The target is an orphan protein from an unclassified Pseudoalteromonas, possibly a single domain of it: MENDINMLSEHIMDLDNLKIEYNPKVIESLKEIREWSMEYVSEQFNAGLSLEDATKKLSTELNKNHPNLTDETIYNIFIYVHFYLCR

The starting binder is a nanobody (VHH): QVQLQESGGGLVQAGGSLRLSCAASRSDFTIVAMNWYRQPPGMQRELVATIFDGGFTLYADSVKGRFTISRDRARNTVYLQMNSLKPEDTGVYYCNAVAGNSEEQKLKEYWGQGTQVTVSS

The two are predicted to dock like this:
């Protein structure tokens, strides 16, 4: 599952309109991680943490809860989170 | 729409230091992250360091503790401080920006032309 998630992570911005065929359960799993990450950072930021500190906490939680995500997947999640929080 | 101009490369002895700069043009685009990549001779381009808009940084394992990415928001400039340089750090260093346009809701990447760093033994 997580290896398949890693292969899909470059498409993190387009999961709702994905142009390629891929296992729907893998798509949904990456969506869940993506959205959880967004909500987590938003909660920490709204509670008064800097975006930098909230992102550091997210990194810790992703490594703990999803230890097989690659550095590329973590980077892509951070891009997604920062894109939508900076809008 | 984002223009990047790198500077600071050169020839340096092993153990030495260099500071690279990347000036970004002013833009209505929101820059999500700024990256430094490098391309060693005969090898693929690799990510070296990232600074996200909020200030969070990431580093490749090969440069942790030796390189520091930083930003001067007033000058729209990102820096890469490179200390304890090794011959294996030799390569062309590229600045990269990941930016979003609110109208398109889409990320775009912008690249500088690169600056040569050569570390001699």
């Amino acid at each position: 599952m997580e290896n398949d998630i890693n292969m899909l992570s470059e498409h993190i911005m387009d999961l709702d309109n994905l142009k390629i065929e891929y296992n729907p359960k893998v798509i949904e799993s990456l969506k869940e991680i993506r959205e959880w990450s967004m909500e987590y950072v938003s909660e920490q930021f709204n509670a008064g943490l800097s975006l930098e500190d909230a992102t550091k906490k997210l990194s810790t939680e992703l490594n703990k809860n999803h230890p097989n995500l690659t550095d590329e997947t973590i980077y892509n999640i951070f891009i997604y989170v920062h894109f939508y929080l900076c809008r | 729409q984002v223009q990047l101009q790198e500077s600071g490369g050169g020839l340096v002895q092993a153990g030495g230091s260099l500071r690279l700069s990347c000036a970004a043009s002013r833009s209505d685009f929101t820059i999500v992250a700024m990256n430094w990549y490098r391309q060693p001779p005969g090898m693929q381009r690799e990510l070296v360091a990232t600074i996200f808009d909020g200030g969070f940084t990431l580093y490749a394992d090969s440069v942790k503790g030796r390189f520091t990415i930083s930003r001067d928001r007033a000058r729209n400039t990102v820096y890469l401080q490179m200390n304890s340089l090794k011959p294996e750090d030799t390569g062309v260093y590229y600045c990269n920006a990941v930016a979003g346009n609110s109208e398109e809701q889409k990320l775009k990447e912008y690249w500088g032309q690169g600056t040569q760093v050569t570390v001699s033994s």

The site is mostly helical. One stretch of the target supplies Leu51, Glu52, Thr55, Lys56 and Ser59, and another supplies Asp71, Ile74, Tyr75, Phe78, Ile79, His82, Phe83, Tyr84 and Cys86. Its loops add Met13, Asp14 and Arg87. Numbering is sequential along each chain, without an antibody scheme.

All structures and binding outcomes here are computed, and none is measured. Each round mutates the reference, meaning the best binder so far.

Binder Asp53, in CDR2, rests against target Cys86. Should p.Asp53Ser be kept or tossed, binding-wise?

Kept: predicted binding improves, and this variant becomes the reference. Ser53 only grazes target His82 and Cys86, so added contact does not explain the gain. Shedding a charge that is costly to bury may help.

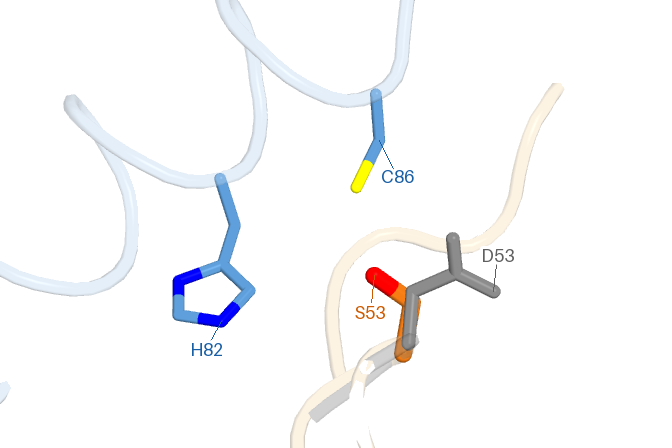
p.Asp53Ser beside target His82 and Cys86, with the old side chain gray, the new one orange and target residues blue. Each close-up shows one of several predicted models, with close polar atoms joined by dashes; only those that persist from model to model count as bonds in the text.

In CDR2, binder Phe52 packs against target Tyr75, Phe78, Ile79 and His82, while binder Phe56 lies on target Glu52, Thr55, Lys56 and Phe78. Does p.Phe52His/p.Phe56Trp outperform the reference?

No, it is predicted to underperform badly, and no reliable pose emerges. Histidine is more polar and tryptophan bulkier than phenylalanine, and either could upset the fit.

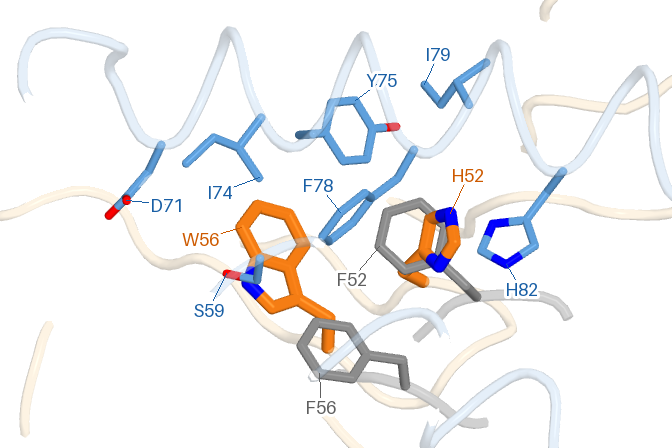
p.Phe52His/p.Phe56Trp with target Tyr75, Phe78, Ile79 and His82.

Binder Val32, in CDR1, touches target Ile79, His82 and Phe83, and binder Leu107, in CDR3, touches target Met13 and Phe83. Is p.Val32Arg/p.Leu107Ser worse at binding than the reference?

Yes, far worse in the model, which cannot place it with confidence. A long cation and a small polar group probably suit this greasy patch poorly, though their effects cannot be separated.

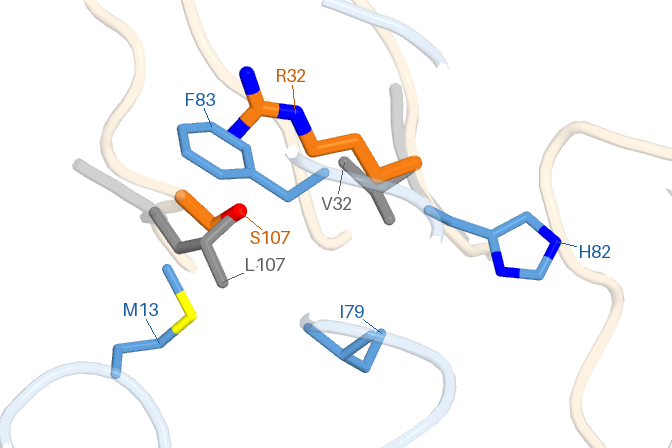
p.Val32Arg/p.Leu107Ser, overlaid on the earlier pose, with target Met13, Ile79, His82 and Phe83.

The binder's Phe52 and Phe56 both meet target Phe78. Is p.Phe52Ile/p.Phe56Thr expected to keep, gain or lose binding?

It is likely to lose a great deal, and its pose is uncertain. These shorter, branched side chains presumably cannot cover the surface that two flat rings do.

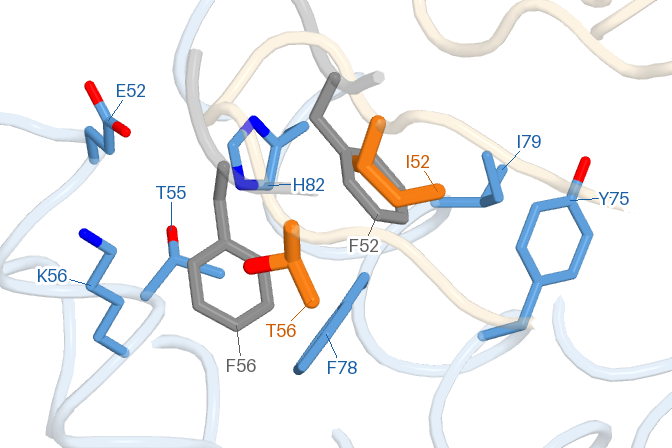
p.Phe52Ile/p.Phe56Thr with target Thr55, Tyr75, Phe78 and His82.

In CDR3, binder Val98 sits on target Ile79, and binder Gln105 brushes target Phe83 and Tyr84. Does binding get worse or better with p.Val98Leu/p.Gln105Ser?

Worse, the model suggests. Leu98 still sits on target Ile79 and Ser105 just reaches target Met13, but binder Leu107 loses its packing against that methionine. Either mutation may have nudged the loop.

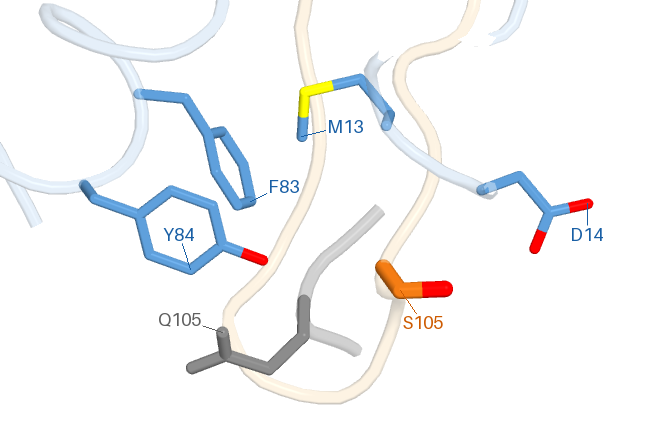
p.Gln105Ser with target Met13, Asp14, Phe83 and Tyr84.

Binder Phe56 spans target Glu52, Thr55, Lys56 and Phe78. How would you characterise the binding outcome of p.Phe56Lys?

Predicted binding is severely impaired, with no dependable pose. This single mutation shows that the position matters in itself. Lysine might have paired with target Glu52, but the ring's packing seems more valuable, and the target's own Lys56 could repel it.

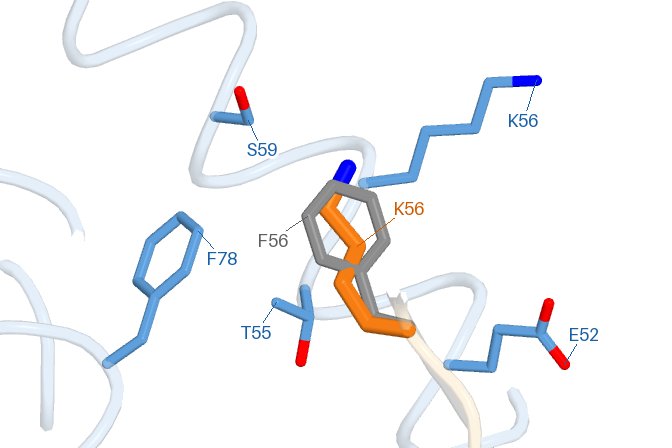
p.Phe56Lys, overlaid on the earlier pose, with target Glu52, Thr55, Lys56 and Phe78.

Binder Phe52 nestles among target Tyr75, Phe78, Ile79 and His82. Is p.Phe52Glu one to keep or toss?

Toss it: predicted binding worsens sharply, and no convincing complex forms. A carboxylate here would probably give up its water while replacing little of the ring's packing.

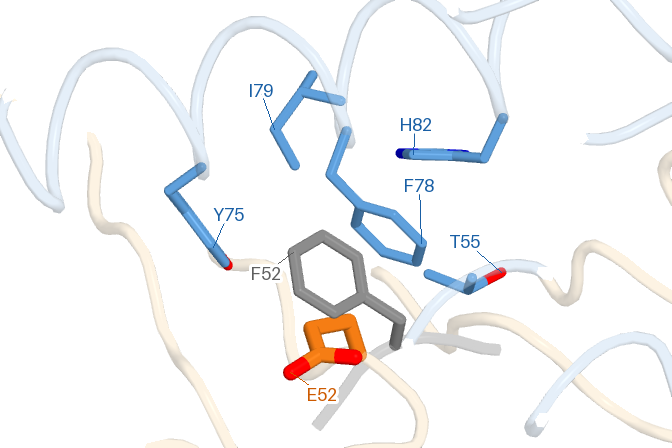
p.Phe52Glu with target Tyr75, Phe78, Ile79 and His82.

Binder Leu58, in CDR2, leans on target Tyr75 and Phe78. Does p.Leu58Val outperform the reference?

No, it underperforms in the model. Val58 makes no consistent contact with the target. It is still hydrophobic, but apparently too short to reach the two rings.

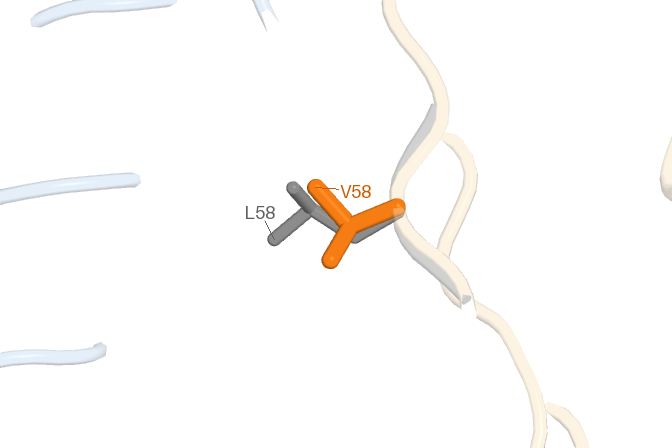
p.Leu58Val, with the old binder overlaid on the new pose and no target residue near enough to draw.

Binder Gly54, in CDR2, skims target Leu51, Glu52 and His82, close to where binder Phe56 covers target Glu52, Thr55, Lys56 and Phe78. Is p.Gly54Tyr/p.Phe56Val worse at binding?

Yes, it is predicted to be much worse. Tyr54 packs against target Leu51, His82 and Cys86, but Val56 retains only target Glu52 and Thr55. Losing the contact with target Phe78 may outweigh the additions, or tyrosine may itself crowd the site.

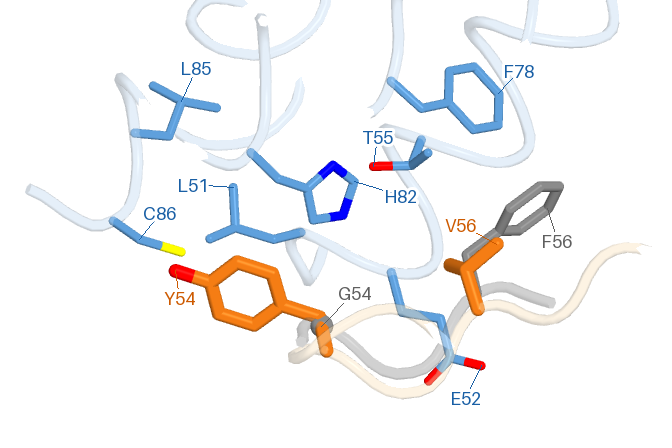
p.Gly54Tyr/p.Phe56Val with target Leu51, Glu52, Thr55, Phe78, His82 and Cys86.

Binder Gly54 hardly meets target Leu51, Glu52 and His82, and binder Gly100, in CDR3, only grazes target Phe83. Would you expect p.Gly54Ser/p.Gly100Ala to keep, gain or lose binding?

It is predicted to gain, and both mutations join the reference. Ser54 packs against target Leu51 and His82 and hydrogen-bonds to the histidine, while Ala100 settles on target Phe83. Each plausibly fills a small gap, though neither is tested alone.

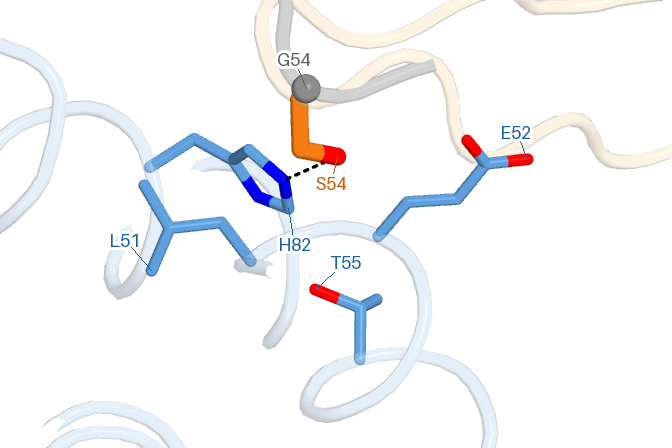
p.Gly54Ser with target Leu51, Glu52, Thr55 and His82.

Binder Thr50, in CDR2, contacts target Tyr75, and binder Phe56 now lies on target Thr55, Lys56 and Phe78. Does p.Thr50Leu/p.Phe56Met make binding worse or better?

Worse, by prediction, and the pose shifts. Leu50 scarcely touches target Tyr75, and Met56 trades target Lys56 and Phe78 for Leu51, Glu52 and His82. New contacts appear, including a backbone hydrogen bond between binder Gln105 and target His11, but binder Val32, Asn35 and Ser54 each lose some packing. The rearranged fit seems a poor exchange.

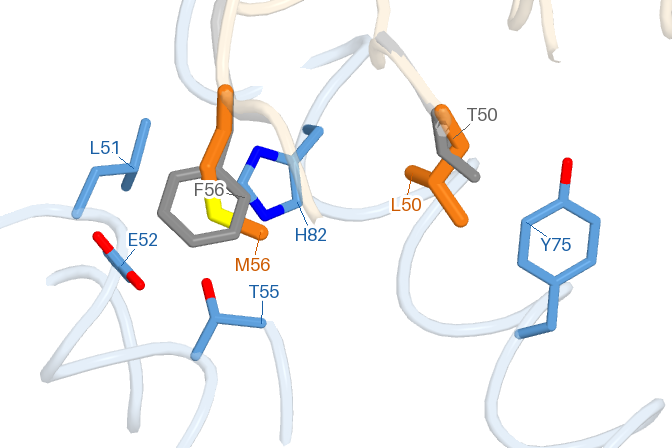
p.Thr50Leu/p.Phe56Met, with the old binder overlaid on the new pose, near target Leu51, Glu52, Thr55, Tyr75 and His82.

Binder Phe52 fits against target Tyr75, Phe78, Ile79 and His82, while binder Gln105 now brushes target Phe83 and Arg87. How does p.Phe52Tyr/p.Gln105Lys affect binding?

It impairs predicted binding. Tyr52 keeps the ring's partners and adds a hydrogen bond to the backbone of target Tyr75, yet binder Leu58 loses its hold on that residue. Lys105 remains marginal, near the like charge of target Arg87. Either effect could outweigh the new bond.

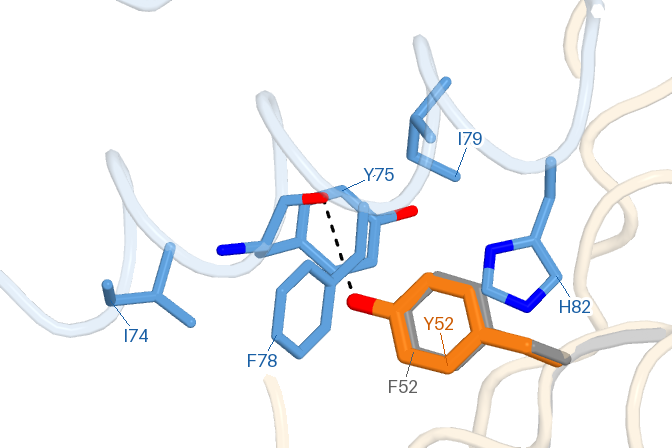
p.Phe52Tyr with target Ile74, Tyr75, Phe78, Ile79 and His82.

Binder Phe56 and Leu58 share target Phe78, with the leucine also reaching target Tyr75. Should p.Phe56Arg/p.Leu58Tyr be kept or tossed?

Tossed: modelled binding falls steeply, leaving no trustworthy pose. Arginine may fail for the same reasons as lysine at this position, so little can be concluded about Tyr58.

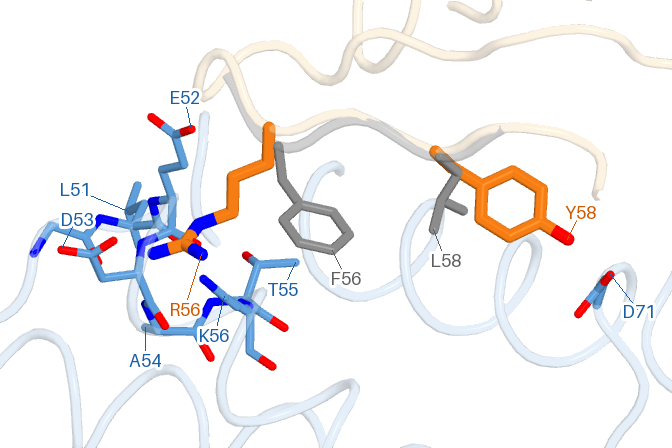
p.Phe56Arg/p.Leu58Tyr, overlaid on the earlier pose, with target Leu51, Glu52, Thr55, Lys56 and Asp71.

Binder Asn35, in CDR1, packs against and hydrogen-bonds to target Tyr75, which binder Phe52 also touches. Does p.Asn35Tyr/p.Phe52Ser outperform the reference?

No, it is predicted to fall far short, and its placement is unreliable. Serine removes the central ring, and tyrosine may be too large for the asparagine's space.

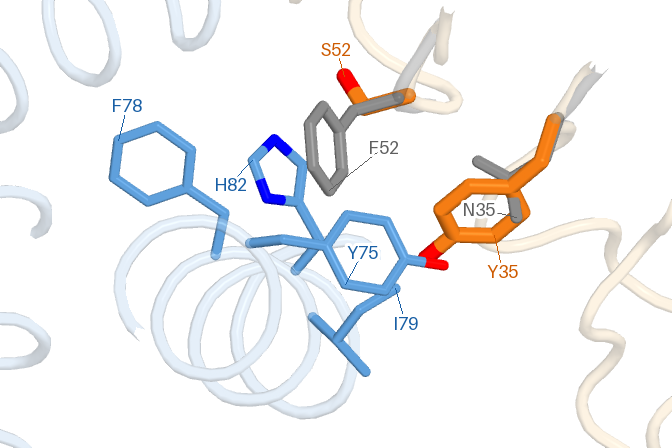
p.Asn35Tyr/p.Phe52Ser, overlaid on the earlier pose, with target Tyr75, Phe78, Ile79 and His82.

Binder Ser54 touches target Leu51 and hydrogen-bonds to target His82, while binder Leu58 bridges target Tyr75 and Phe78. Is p.Ser54Met/p.Leu58Ile worse at binding?

Yes, far worse in the model. Met54 additionally reaches target Cys86 but forfeits the hydrogen bond. Ile58 holds only target Phe78, and binder Asn35 also stops packing on target Tyr75. These losses seem to dominate, even though binder Asp61 no longer sits near the like-charged target Asp71.

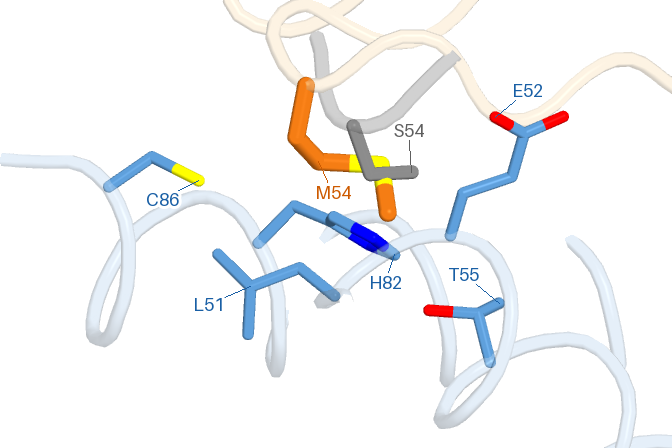
p.Ser54Met with target Leu51, Glu52, Thr55, His82 and Cys86.

With binder Ser54 bonded to target His82 and binder Leu58 resting on target Tyr75 and Phe78, is p.Ser54Ala/p.Leu58Lys expected to keep, gain or lose binding?

It is likely to lose heavily. Ala54 packs only on target Leu51, and Lys58 only on target Phe78. The two aspartates separate again, but contact with target His82 and Tyr75 probably matters more.

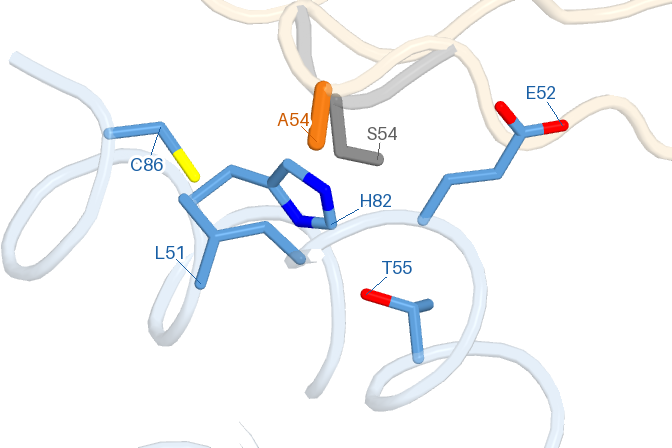
p.Ser54Ala with target Leu51, Glu52, Thr55, His82 and Cys86.

Binder Leu58 lies on target Tyr75 and Phe78, and binder Leu107 on target Met13 and Phe83. Does binding get worse or better with p.Leu58Met/p.Leu107Pro?

Better, the model suggests, and both mutations are carried forward. Met58 keeps both rings and extends to target Ile74, while Pro107 keeps the leucine's partners. Binder Glu104 gains a backbone hydrogen bond with target Arg87, and binder Lys106 packs on target Met13 and forms a salt bridge with target Asp14. Methionine's reach and a proline-stiffened CDR3 could each contribute.

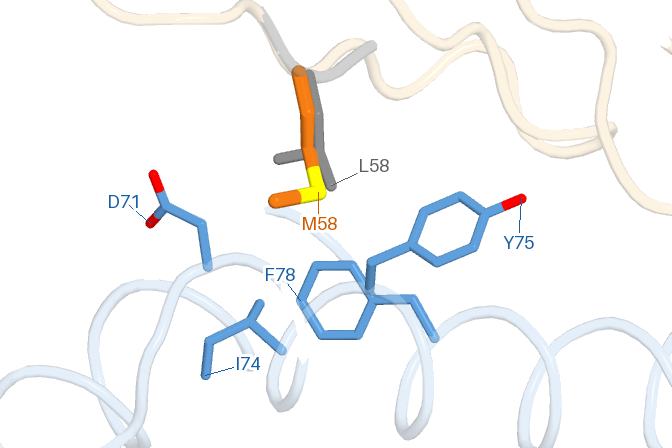
p.Leu58Met with target Asp71, Ile74, Tyr75 and Phe78.

The best design overall is p.Asp53Ser/p.Gly54Ser/p.Leu58Met/p.Gly100Ala/p.Leu107Pro, confidently modelled and predicted to bind far better than the start: QVQLQESGGGLVQAGGSLRLSCAASRSDFTIVAMNWYRQPPGMQRELVATIFSSGFTMYADSVKGRFTISRDRARNTVYLQMNSLKPEDTGVYYCNAVAANSEEQKPKEYWGQGTQVTVSS

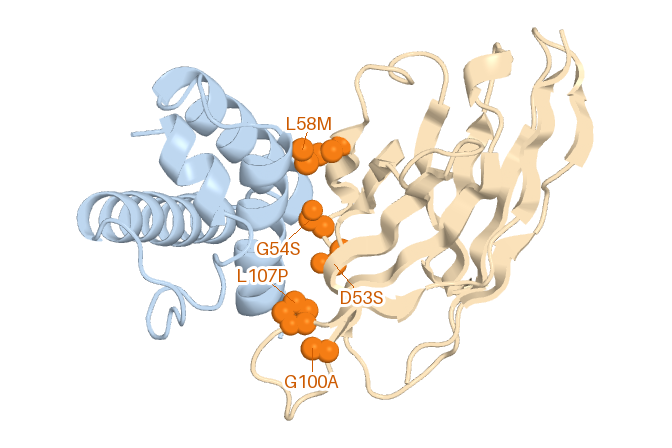
The whole final complex, with the target pale blue, the binder pale orange and side chains that differ from the start as orange spheres.

What does this target want from a binder? The predictions favor hydrophobic cover for its Tyr75, Phe78, Ile79, His82 and Phe83. Binder Phe52 and Phe56 provide the core, and every variant replacing either fares worse. Position 58 appears to need a nonpolar side chain long enough to reach both target Tyr75 and Phe78, as leucine and methionine do. Binder Asn35, Thr50 and framework Leu47 also surround target Tyr75.

Around that core, the favored binder has serine at 53, a serine at 54 that hydrogen-bonds to target His82, and compact nonpolar residues at 32, 98, 100 and 107. Its salt bridge lies at the rim, with target Asp14. The predictions argue against charges at binder positions 52 and 56, against shortening position 58, and against buying new contacts at the expense of those with target Tyr75 and Phe78.